The target is bS16, a protein of the small subunit of the bacterial ribosome. The site in question is a face of beta strands and the loops beside them, offering a mix of greasy, polar and charged side chains.

Target sequence: MALRIRLQRHGSVHNPMYRVVVAESTASRDGKFVENLGLYNPRPRGKDVATQINLERADYWLGVGALPTDTVKSVLKKARASQAK

Starting binder, a 63-residue helical miniprotein: PPSAEELEKMSFNELFDFIFEEVGRLNEKYGDGITIREAAKEAFERYKGAPRAVARARKYFLQ

Modelled complex:
């Protein structure tokens, strides 16, 4: 019944990248996510963007009770620090 | 591949997912020869015929 905020891994072995999504906890792996909140790049190279999250939407979903994974909590902390509120 | 018209009609979730997958394909194709930023620039150049779609997604990949 609860919504979750989680990472979905994509990209290649060389350049992993994630999108941050809100999905229902009961949704199958084949199910659709509710909203895409942005991008997380754990290994930025050169001038790559490390995080770019729609923090307003993330705060909305957190406020309605969506449960972030521990990794998403860390990603959101980084995004808040880098994206100026 | 979707046309410019189809890209302009996509929801943000669909559009982000499409661009994200295109960046991933370029990243896999060129491996260490391309950064994620460079792959995103190439994807956006390829689809610049859909300028509103590109504008909506660009800030998540390039700044």
């Amino acid at each position: 019944m609860a919504l979750r905020i989680r990472l979905q891994r994509h990209g290649s072995v060389h350049n992993p990248m994630y999108r941050v999504v809100v999905a229902e906890s009961t949704a199958s792996r084949d199910g659709k996510f509710v909203e895409n909140l942005g991008l997380y790049n754990p290994r930025p190279r050169g001038k790559d963007v490390a995080t770019q999250i729609n923090l307003e939407r993330a705060d909305y979903w957190l406020g309605v009770g969506a449960l972030p994974t521990d990794t998403v909590k860390s990603v959101l902390k980084k995004a808040r620090a880098s994206q100026a509120k | 591949p979707p046309s410019a018209e189809e890209l302009e009609k996509m929801s943000f979730n669909e559009l982000f997912d499409f661009i994200f997958e295109e960046v991933g394909r370029l990243n896999e194709k060129y491996g260490d020869g391309i950064t994620i930023r460079e792959a995103a620039k190439e994807a956006f150049e390829r689809y610049k015929g859909a300028p509103r779609a590109v504008a909506r997604a660009r800030k998540y990949f390039l700044q």

The binder lays its second helix across the strands, while the following loop and later helices reach the site's edges. Nothing here is measured: every structure and every effect on binding is a prediction. Each candidate is compared with the baseline, the best design up to that point.

Q: Would N27L/D32E/I36L/E42I be a step backward for this binder?

A: No, a predicted step forward, and it becomes the baseline. Binder Leu27 gives up asparagine's hydrogen bonds to target Asn15 but adds contact with Gly11 and Met17. Leu36 keeps the target's Met17 and also reaches its Leu39, Asn41 and Asp48. Glu32 gains a backbone hydrogen bond to target Arg45, while Ile42 makes no lasting contact. Broader nonpolar coverage may help, but no single substitution can take the credit.

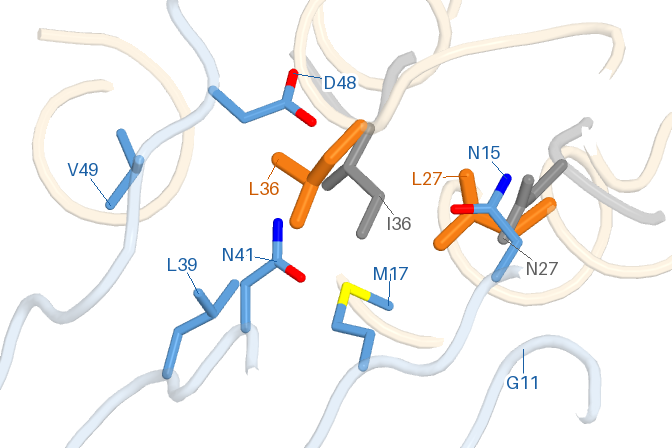
I36L and N27L near target Asn15, Met17 and Asp48, with old side chains gray, new ones orange and target residues blue. Each close-up shows one of several predicted models, with close polar atoms joined by dashes; the description keeps to bonds found in a majority of the models.

Q: If F16Y/E28R/G31R/I34L were adopted, would they be worth keeping?

A: No, predicted binding declines sharply, and no reliable complex emerges. In the baseline, binder Phe16 rests on target Asn36, Gly38 and Leu39, Gly31 and Ile34 make backbone hydrogen bonds to the target's loops, and Glu28 is peripheral. An added hydroxyl or a reshaped binder loop could each be responsible.

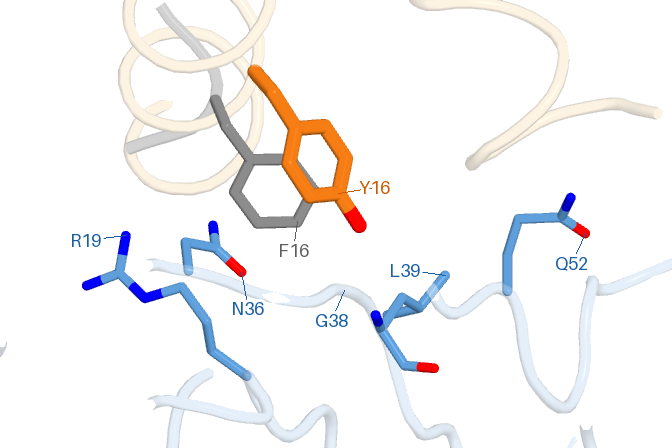
F16Y beside target Asn36, Gly38 and Leu39.

Q: Would the K9A variant bind more weakly than the baseline, or more strongly?

A: Probably neither; the predictions are roughly equal, so the baseline stays. Position 9, in the binder's first helix, has no lasting target contact as either lysine or alanine.

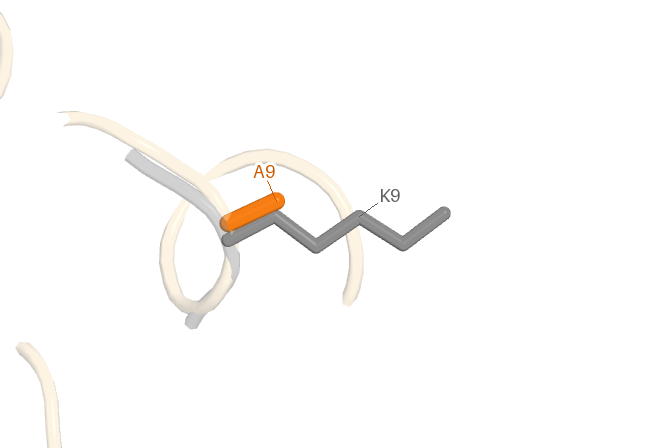
K9A, with no target residue close enough to draw.

Q: Were the binder to carry A4P, how would it fare?

A: Likely on par with the baseline, which stands. Binder position 4 is also off the interface, and proline is often tolerated near the start of a helix.

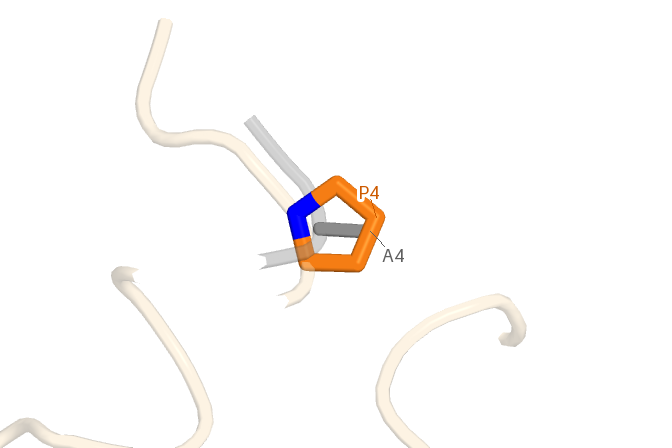
A4P, with no target residue within drawing range.

Q: A basic question, but what does Q63W do to affinity?

A: It is predicted to reduce it. The binder's last residue keeps its contact with target Val49 and, as tryptophan, adds Gln52. However, binder Leu36 and Arg37 lose their snug fit against the target's Lys47–Asp48 stretch. The bulky ring may gain its contact at their expense.

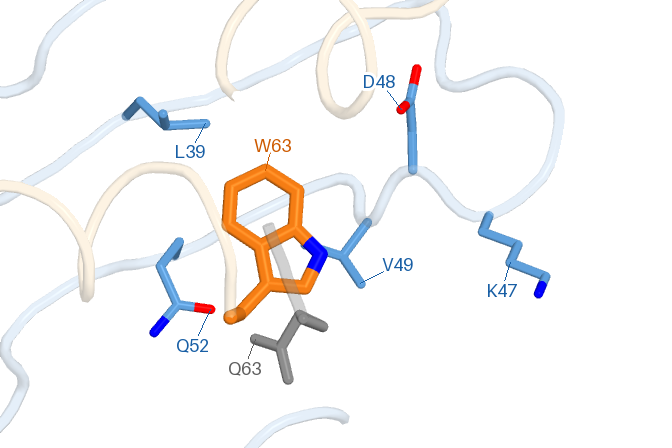
Q63W near target Lys47, Asp48, Val49 and Gln52.

Q: Is F20Y/Q63L a tighter or a looser binder than the baseline?

A: Much looser by prediction, with no dependable binding arrangement. Binder Phe20 normally sits among target His10, Met17, Tyr18 and Arg19, where a hydroxyl might be hard to accommodate. Yet the Gln63 that touches target Val49 changes too, so the blame is uncertain.

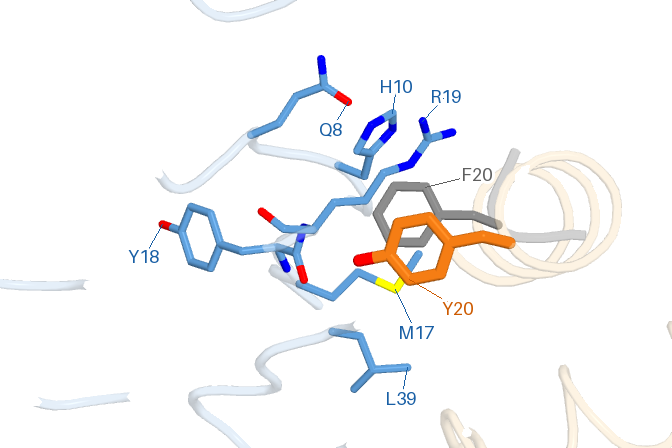
F20Y among target His10, Met17, Tyr18 and Arg19.

Q: Would D17Y/E28M set the binder back?

A: Yes, predicted binding worsens greatly, and the binder finds no convincing position. Its Asp17 forms a salt bridge with target Arg19, which tyrosine cannot supply. That seems the likelier cause, since binder Glu28 only grazes target Gly11 and Ser12, but the two are not tested apart.

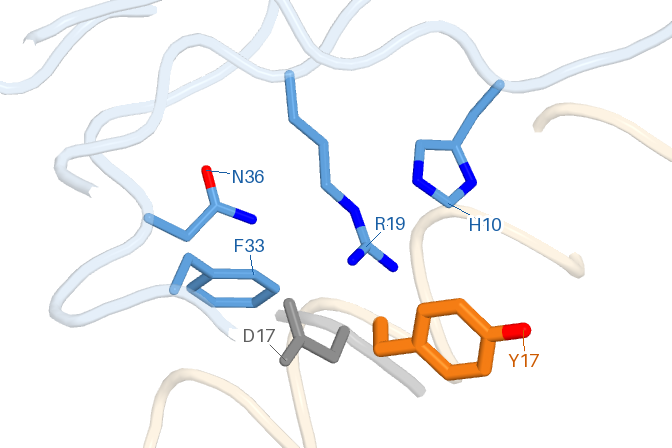
D17Y beside target Arg19 and Phe33.

Q: Would L27E be worth adopting?

A: No, computed binding falls steeply, leaving no trustworthy complex. Binder Leu27 lies against target Gly11, Asn15 and Met17. The starting design manages with a neutral asparagine here, so the trouble is probably burying a charge rather than polarity as such.

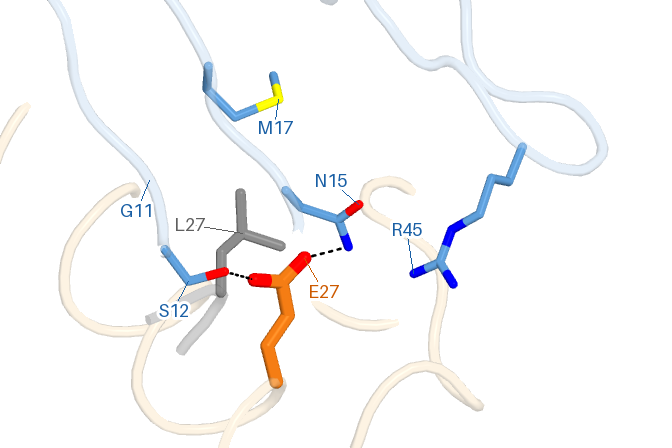
L27E near target Gly11, Asn15 and Met17.

Q: Would V23F bind more weakly or more strongly?

A: Probably neither; it is modelled as about equal and is not kept. Valine and phenylalanine both touch target Met17. The ring finds no new partner, and the binder's Leu27 loses Met17 while its Asn13 and Glu21 each lose a hydrogen bond. The larger residue seems tolerated without adding anything.

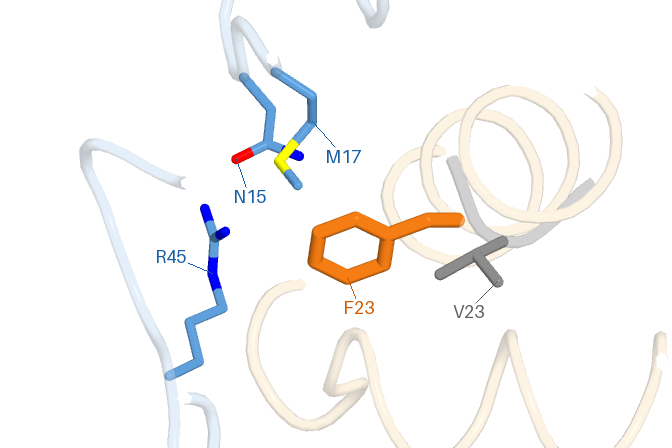
V23F near target Asn15, Met17 and Arg45, with the old binder laid onto the new pose.

Q: How would a binder carrying F16A/E21Q/G24A/L36E fare?

A: Likely far worse than the baseline, with no credible complex predicted. Ala16 removes a ring from the target's strands, and Glu36 brings a negative charge toward target Asp48. Gln21 alters the hydrogen-bond partner of target His10, and Ala24 adds a methyl near target Gly11 and Met17. Any of these could contribute.

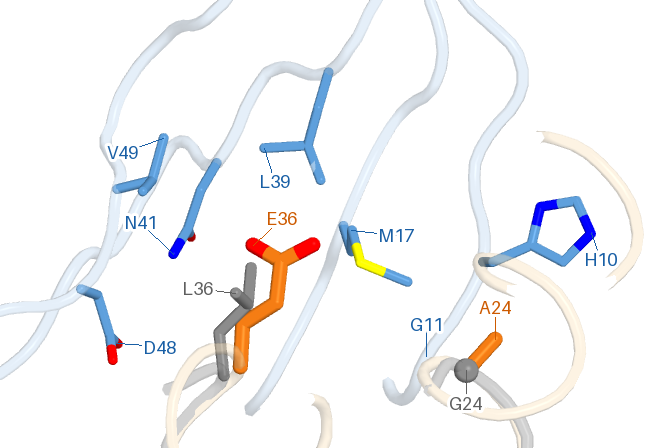
L36E and G24A near target Gly11, Met17 and Asp48, with the variant laid onto the earlier design's pose.

Q: What does K9A/A43V do to affinity?

A: It raises predicted affinity substantially, and this candidate becomes the baseline. Neither position holds a lasting target contact, before or after. K9A alone makes little difference, which points to Val43 in the third helix, or to the pairing. Target Leu39 now meets binder Phe20 instead of Leu36. Valine may adjust how the binder's helices sit together, though the contacts do not explain so large a gain.

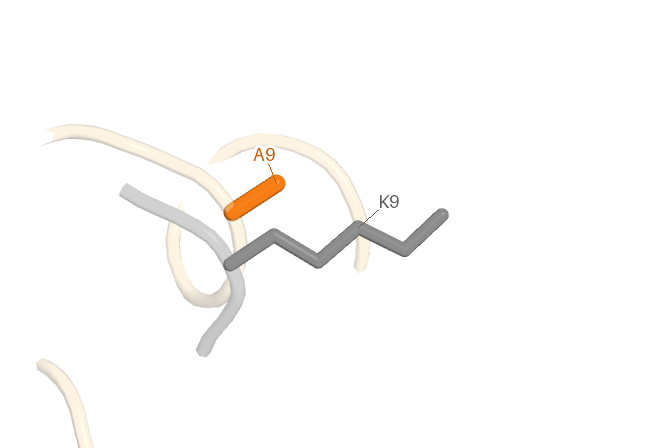
K9A, with no target residue near enough to show.

Q: Relative to this baseline, is L36Q tighter or looser?

A: Neither; its computed affinity about matches, and Leu36 stays. Binder Gln36 keeps leucine's contacts with target Asn41 and Asp48, touches Met17, and adds hydrogen bonds to Asn41 and the Val49 backbone. Those bonds may only repay the cost of taking an amide out of water.

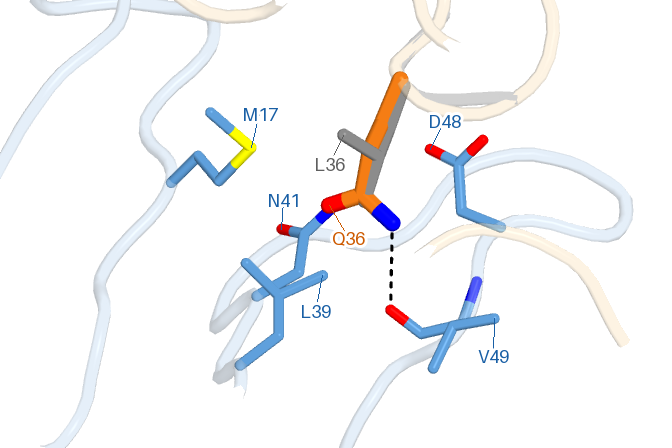
L36Q among target Met17, Asn41, Asp48 and Val49.

Q: Would F20Q/E28R be a step backward?

A: Yes, predicted binding worsens greatly. Binder Gln20 hydrogen-bonds to target His10 and Asn36 but loses the ring's contact with Tyr18 and Leu39. Binder Asn13 also lets go of target Phe33 and Val34, while Arg28 settles against target Gly11. New polar bonds seem a poor replacement for a central aromatic ring, although Arg28 may share the blame.

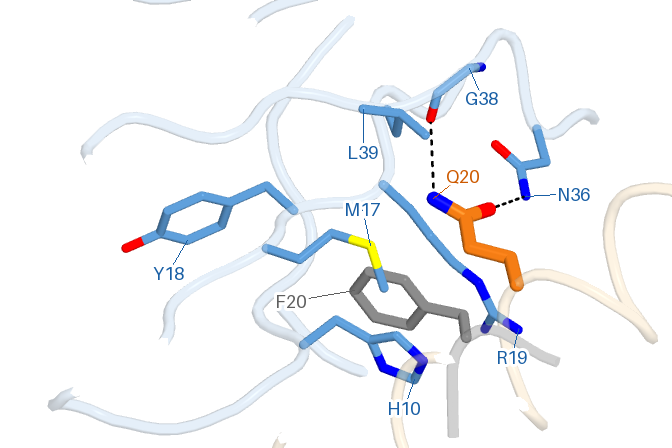
F20Q near target His10, Met17, Tyr18, Arg19 and Asn36.

Q: If E21D were adopted, would it be worth keeping?

A: Not especially; modelled binding barely changes, so glutamate remains. The binder's shorter acid still hydrogen-bonds to target His10, suggesting that either length will do.

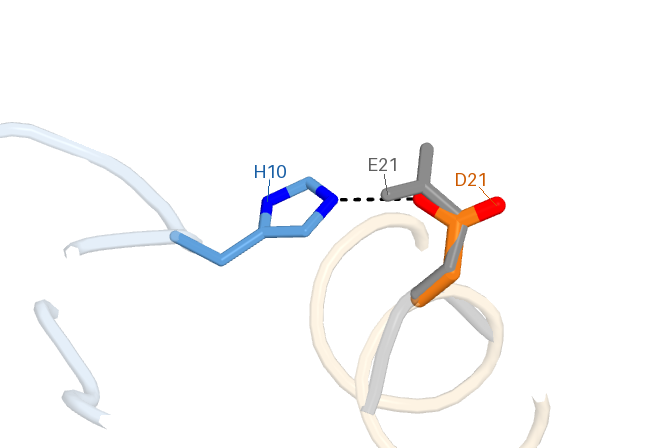
E21D beside target His10.

Q: Would A57V bind more weakly or more strongly?

A: More strongly, according to the prediction, and it becomes the baseline. Position 57, in the binder's fourth helix, has no lasting target contact in either form. Binder Asn13 gains a backbone hydrogen bond to target Asn36, while Phe16 slips off target Leu39. The benefit is presumably indirect, perhaps from a better-filled binder interior.

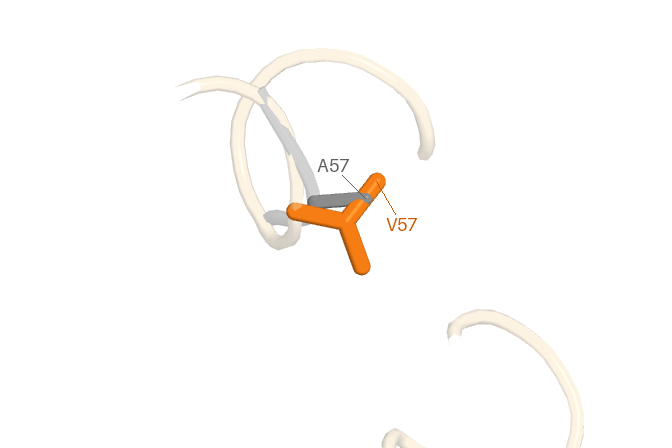
A57V, with no target residue close enough to appear.

Q: Were the binder to carry L36N/R37M/Y60F/L62M, how would it fare?

A: Far worse, by prediction. Binder Asn36 keeps the backbone hydrogen bond to target Asp48 but loses leucine's close fit against Met17, Asn41 and Asp48. Met37 still touches target Lys47 and Asp48, though without a positive charge. Phe60 retains target Gly38 and Gln52, and position 62 still only brushes target Val49. Since glutamine is tolerated at 36, asparagine may be too short, but the other substitutions could matter too.

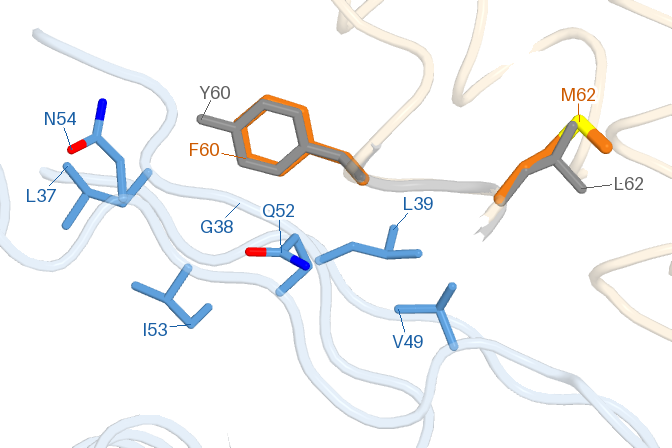
Y60F and L62M near target Gly38, Val49 and Gln52.

The best design overall carries K9A/N27L/D32E/I36L/E42I/A43V/A57V. It is predicted to bind far better than the starting binder, with a confidently modelled interface.

Final sequence: PPSAEELEAMSFNELFDFIFEEVGRLLEKYGEGITLREAAKIVFERYKGAPRAVARVRKYFLQ

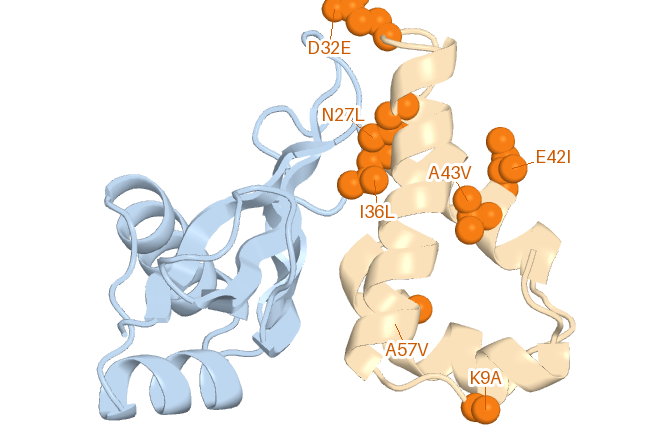
The whole final complex, with the target pale blue, the binder pale orange and side chains that differ from the start shown as orange spheres.

For this target, the predictions favor aromatic rings at binder positions 16 and 20, lying on the strands around target Met17, Arg19 and Gly38. Around them sit binder Asn13, bonding to the backbone of target Val34 and Asn36, Asp17 paired with target Arg19, and an acid at 21 for target His10. Near target Met17, they favor a nonpolar residue at 23, leucine at 27, and leucine or glutamine at 36. Binder residues 31 to 37 hold the target's loops, largely through backbone hydrogen bonds, and Tyr60 and Phe61 cover target Gly38, Gln52 and Leu39. Off the interface, valines at 43 and 57 are favored over alanines.

The clearest things to avoid are a negative charge at 27 and tryptophan at 63. Replacing Phe16, Asp17 or Phe20, or putting glutamate or asparagine at 36, also looks risky, though those predictions all come from combined substitutions.